Designing a minibinder against a thioredoxin family protein

The target is a thioredoxin family protein from Cytophagales, possibly a single domain of it, and the binder is a helical protein of 86 residues.

Target sequence: MLVKAMGRYQRLFWLFCALPVSVSYAQTATQTPVLLDPNEAFRAAQESGKAVLVVFSGSDWCAPCIRLEREVLADSSFLRYAGEHVILLKADFPQRKKIVQPLQSACEKLADAYNPEGAFPKLLVISPDKKRVAAISSFRQTPATLVAQLQRILELNGR

Starting binder: DREFPRVLFLFIRHFFRYMYRLENGGDGEDDREEERQYRRYLELFRELVRRYPDEARRYVRRRYEKGLLTEDELRQMLQVIEDILQ

The target's site combines a largely hydrophobic patch (W61, P64, F120), a loop running from F93 into basic residues, a helix bearing the acidic E108 and D112, and a loop from N115 to G118. All structures and binding outcomes here are computational estimates, and none has been measured.

Each round mutates the template, meaning the best design so far, and is compared with it. Mutations carry forward only when their variant becomes the template. Residues belong to the binder unless marked as the target's.

Q: What do F9->L and E73->I do to the starting design?

A: They are predicted to diminish binding sharply, and no reliable pose emerges. F9, in helix 1, rests against target G118 and F120, while E73, in helix 4, only grazes target Q95. Leucine may be a poor substitute for a flat ring here, but the effects cannot be separated.

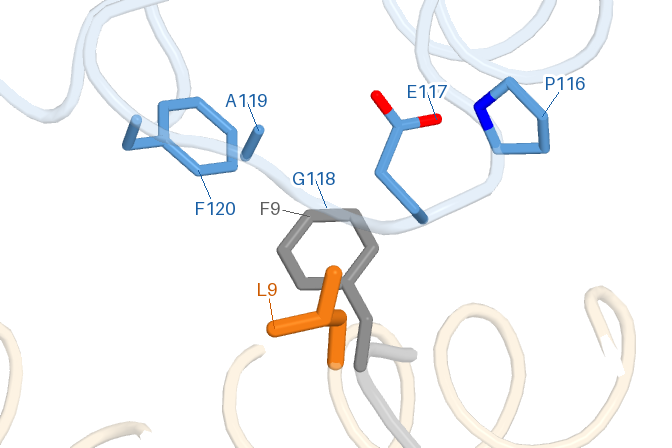
F9->L overlaid on the template's pose by target P116 to F120, with the old side chain gray, the new one orange and target residues blue. Dashes in these pictures mark polar contacts in a single prediction; the description keeps to bonds found in a majority of the models.

Q: How does Y59->L fare with E73->A?

A: The variant is predicted to bind far more weakly, with its placement uncertain. Y59, in helix 3, hydrogen bonds to the backbone of target E117, which leucine's side chain cannot do. E73 has also changed again, so it remains a possible cause.

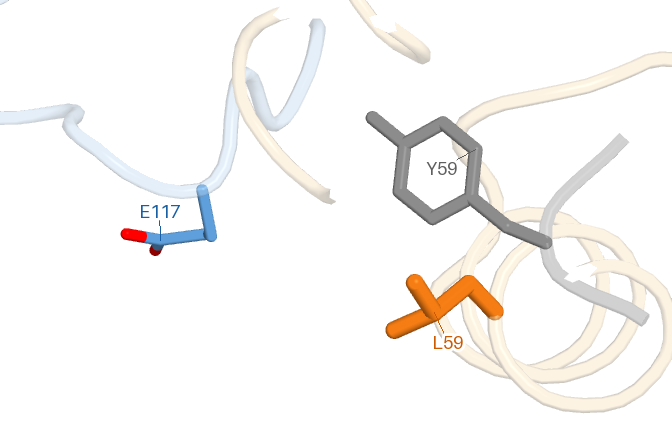
Y59->L beside target E117.

Q: What follows from Y20->F and G67->F?

A: The pair is predicted to be strongly deleterious and yields no dependable model of the complex. Y20, in helix 1, lies against target R96 and loses only its hydroxyl. G67 sits in a loop skimming target W61, A63 and P64, where a ring might crowd the interface or strain the turn.

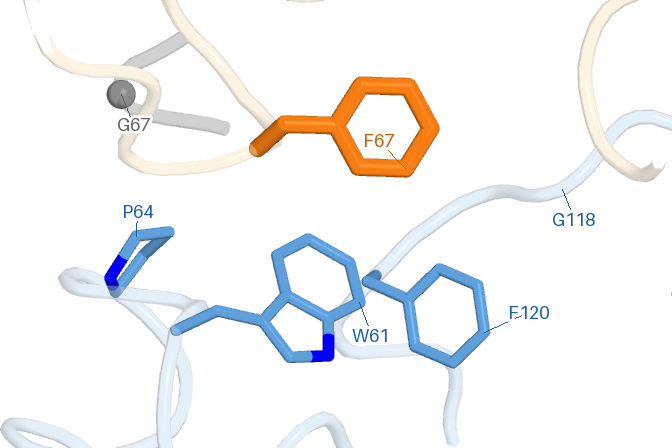
G67->F overlaid on the template's pose near target W61, P64, G118 and F120.

Q: What about Y20->L with L68->V?

A: Binding is predicted to be much weaker, and the pose is unresolved. Position 20 gives up its ring against target R96. Loop residue L68 nestles against target W61, P64 and F120, which the shorter valine may struggle to reach.

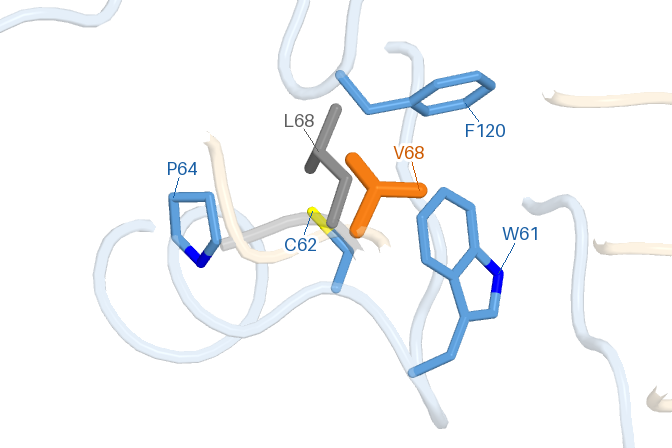
L68->V overlaid on the template's pose by target W61, C62, P64 and F120.

Q: What is the effect of P5->R and Y20->R?

A: They are predicted to destabilize the complex greatly, leaving no trustworthy pose. P5, early in helix 1, touches target E117. Arginine might suit that acid, but at position 20 it would face target R96, a like charge. Every Y20 replacement has accompanied a loss, hinting that tyrosine itself matters.

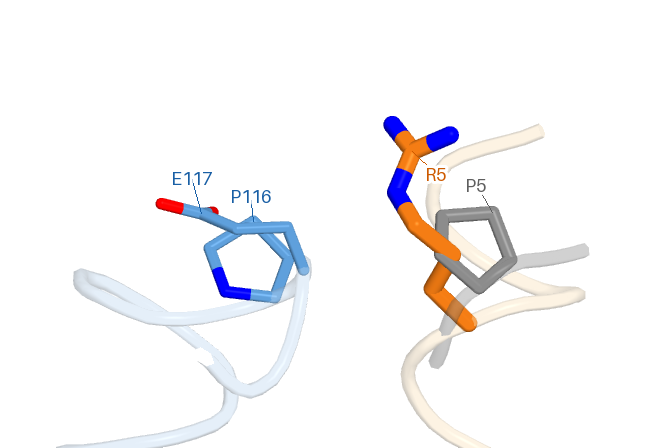
P5->R beside target P116 and E117.

Q: How does the design respond to F16->M and R21->K?

A: It is predicted to bind much more weakly and cannot be placed with confidence. These helix 1 residues only brush target Q95 and K98, respectively, so their contacts do not explain the result.

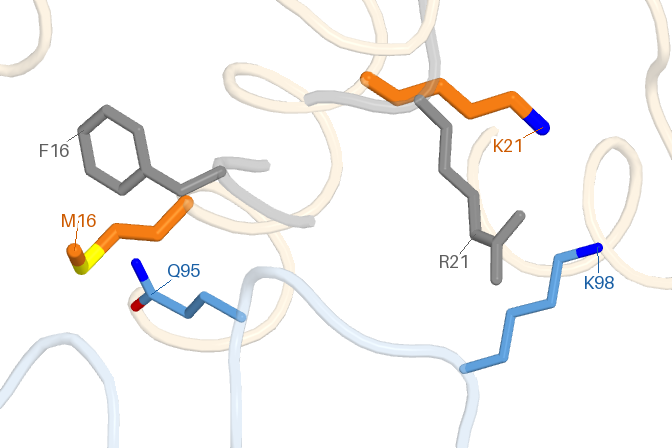
F16->M and R21->K overlaid on the template's pose near target Q95 and K98.

Q: What happens with R13->Y and F15->Y?

A: These helix 1 mutations are predicted to boost binding greatly, and the variant becomes the template. R13 lay against target F93. Y13 keeps that contact, extends to target Q95 and hydrogen bonds to the backbone of target P94, plausibly because its ring and hydroxyl suit a partly aromatic, partly polar surface. Nearby, F9 reaches target F93, H14 bonds to target E108 and R17 meets target I99, though D30 leaves target K98. Position 15 has no lasting target contact before or after.

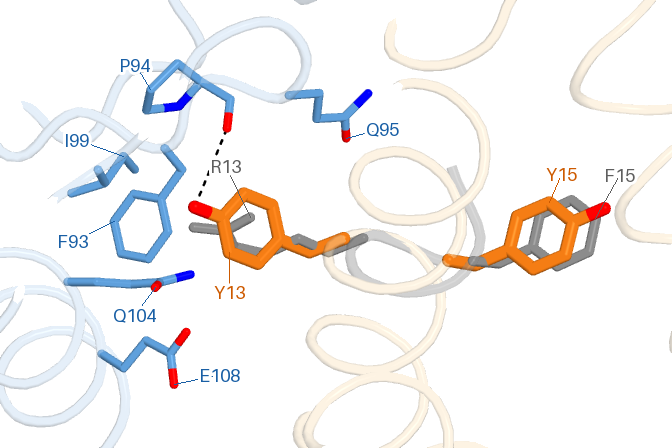
R13->Y and F15->Y with target F93, P94, Q95, I99, Q104 and E108.

Q: How do R6->N and H14->L compare with this template?

A: The pair is predicted to be deleterious. In helix 1, N6 keeps the backbone bond to target P116 but trades arginine's salt bridge with target D112 for a neutral hydrogen bond. L14 cannot bond to target E108 as histidine did. Q37 picks up that acid, apparently without making up the loss.

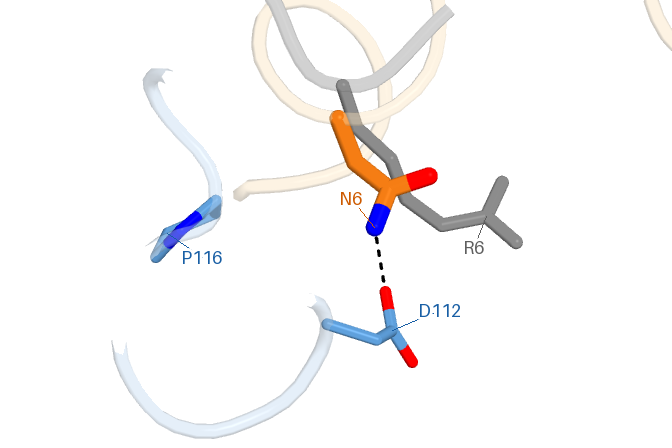
R6->N beside target D112 and P116.

Q: What comes of Y13->R with L48->K?

A: Binding is predicted to diminish steeply. R13 bonds to the backbone of target F93 and P94 but no longer lies against target Q95. F9 loses target F93, and H14 loses target E108. This suggests that hydrogen bonds alone cannot replace the ring, although L48->K, in helix 2 and clear of the target, could disturb the fold.

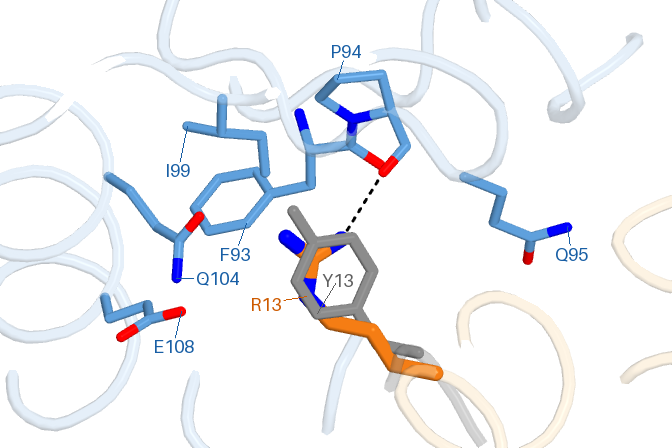
Y13->R with target F93, P94, Q95, I99, Q104 and E108.

Q: What do R6->E and K66->R bring?

A: They are predicted to destabilize the complex. E6 retains the backbone bond to target P116 but puts a negative charge beside target D112 in place of the salt bridge, the likely cost. Position 66, in helix 3, only grazes target P64 either way.

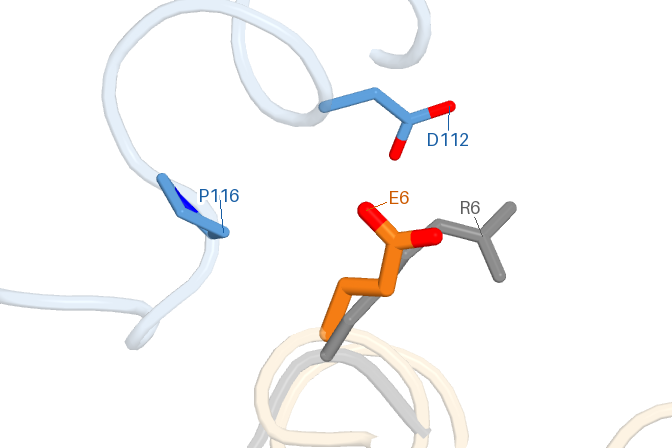
R6->E beside target D112 and P116.

Q: How does Y13->R perform alongside L68->Y?

A: The variant is predicted to bind far more weakly. R13 forms a salt bridge with target E108 but again lets go of target Q95. Y68 gains a bond to the backbone of target F120 and loses contact with target P64. New polar links also join G67 to target A63 and E73 to target R96, yet these seem not to offset the lost packing.

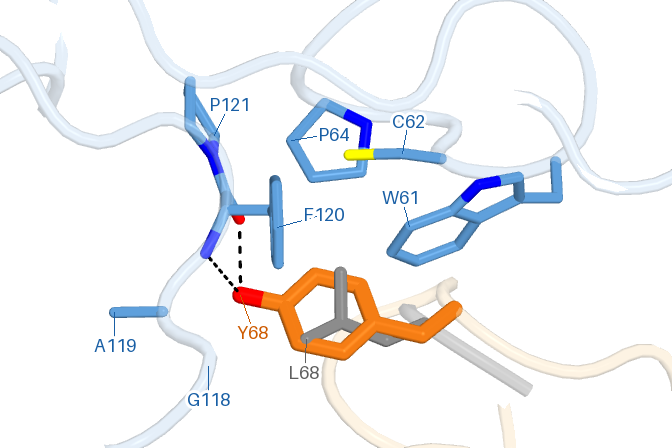
L68->Y with target W61, C62, P64 and G118 to P121.

Q: What is the outcome of F9->R and R17->L?

A: They are predicted to be highly deleterious. R9 abandons the rings of target F93 and F120 for a salt bridge with target D112 and a bond to the backbone of target N115. Further along helix 1, L17 still touches target Q95 and I99 but loses arginine's bonds to the backbone of target P94 and K97. Each side chain appears mismatched to its original surroundings.

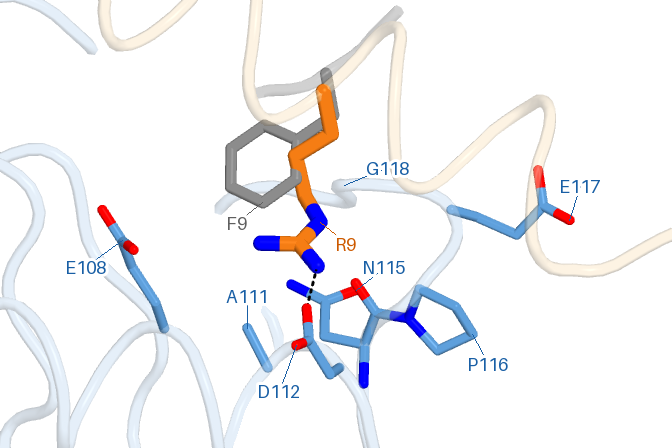
F9->R with target E108, A111, D112 and N115 to G118.

Q: What changes with R17->K and R63->I?

A: Weaker binding is predicted. K17 keeps the charge and the contact with target Q95 but loses the backbone bonds and target I99, suggesting that arginine's longer reach and forked tip matter. In helix 3, I63 drops arginine's bond to the backbone of target G118. The R6 backbone also parts from target P116.

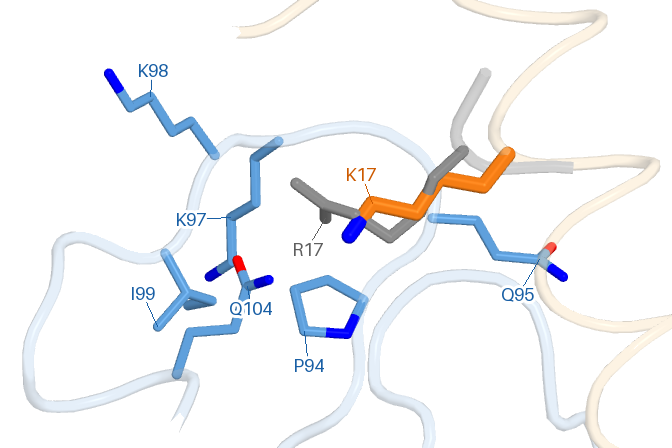
R17->K with target P94, Q95, K97, K98, I99 and Q104.

Q: How do R6->W and H14->D turn out?

A: They are predicted to destabilize the complex severely, with no credible pose. Tryptophan cannot form the salt bridge to target D112, and aspartate would bring a like charge toward target E108, histidine's former partner. Both may contribute.

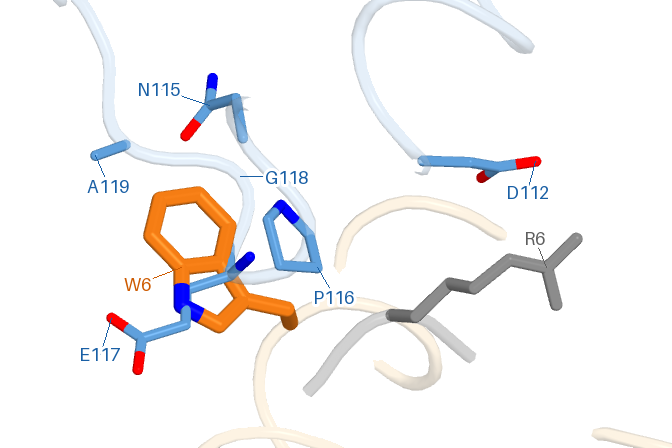
R6->W overlaid on the template's pose by target D112 and N115 to A119.

Q: What results from I12->Y and L68->I?

A: Binding is predicted to diminish greatly. Y12, in helix 1, makes only glancing contact, as isoleucine did. I68 keeps target W61 but loses target C62, P64 and F120, so leucine's shape probably matters as well as its hydrophobicity. Y13 also loses its hold on target P94 and Q95.

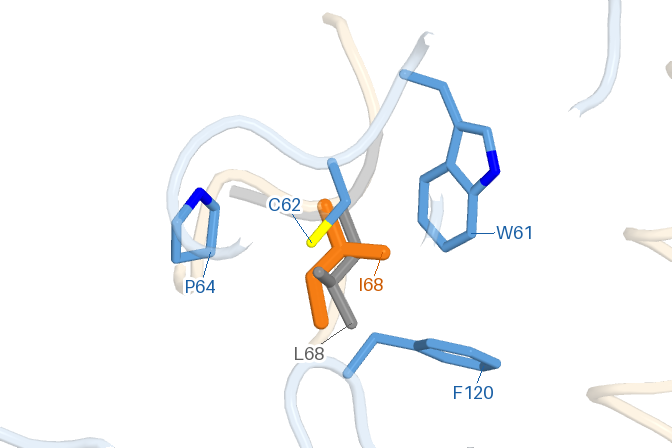
L68->I with target W61, C62, P64 and F120.

Q: What do P5->L and E34->S do?

A: The variant is predicted to bind more tightly and becomes the template. L5 touches target E117 as proline did, while S34, in helix 2, gives up a faint contact with target Q104. R2 and R21 gain bonds to the backbone of target D112 and R96, respectively, and Y13 settles against target P94, though R17 and L68 shed some contacts. Leucine may let helix 1 seat better, but neither mutation is tested alone.

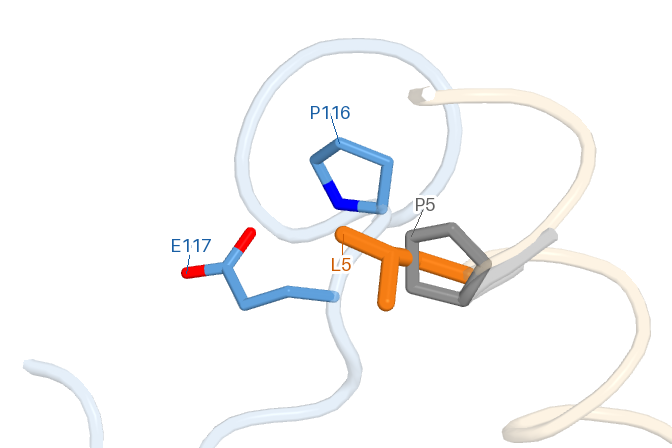
P5->L beside target P116 and E117.

Q: How does this template respond to R17->S and Y41->M?

A: It is predicted to bind much more weakly, and its pose becomes uncertain. Serine is probably too short to reach the backbone of target P94 or lie along target Q95 as arginine does. Y41, in helix 2, only brushes target E108, but could support the fold.

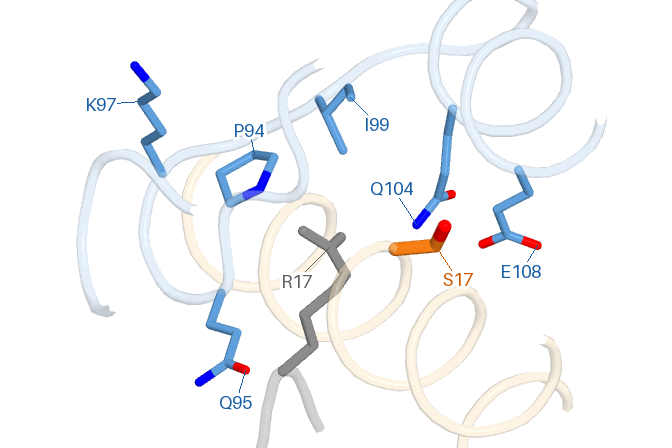
R17->S overlaid on the template's pose by target P94, Q95, K97, I99, Q104 and E108.

The best design carries P5->L, R13->Y, F15->Y and E34->S. Its interface is modelled with confidence, and it is predicted to bind far more tightly than the start.

Final binder: DREFLRVLFLFIYHYFRYMYRLENGGDGEDDRESERQYRRYLELFRELVRRYPDEARRYVRRRYEKGLLTEDELRQMLQVIEDILQ

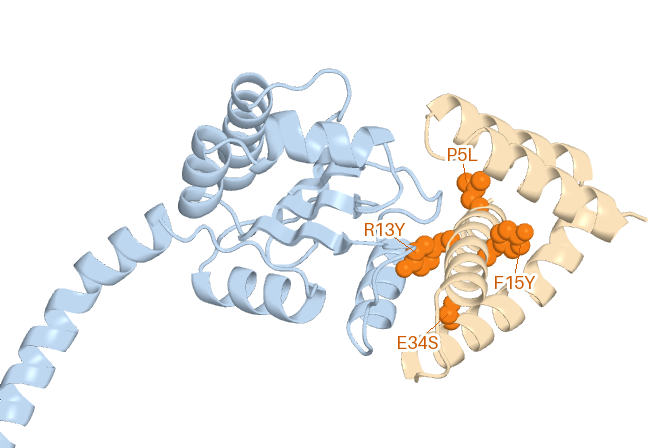
The final complex, with the target pale blue, the binder pale orange and side chains that differ from the start as orange spheres.

The predictions favor a binder whose helix 1 presents aromatic rings at F9, against target F93, G118 and F120, and at Y13, along target F93 to Q95. They favor a positive R6 by target D112, a hydrogen-bonding H14 by target E108, and a long R17 reaching the backbone of target P94. Leucine is the preferred shape at position 68 for target W61, P64 and F120, and leucine at 5 with serine at 34 is favored as a pair. Y20 against target R96 and the bonds from Y59 and R63 to the backbone of target E117 and G118 look worth keeping.

Because mutations come in pairs, each preference is an inference. The predictions argue against placing acids opposite target E108 or D112, trading aromatic packing for charged contacts, and assuming that similar side chains, such as lysine for arginine or isoleucine for leucine, are interchangeable.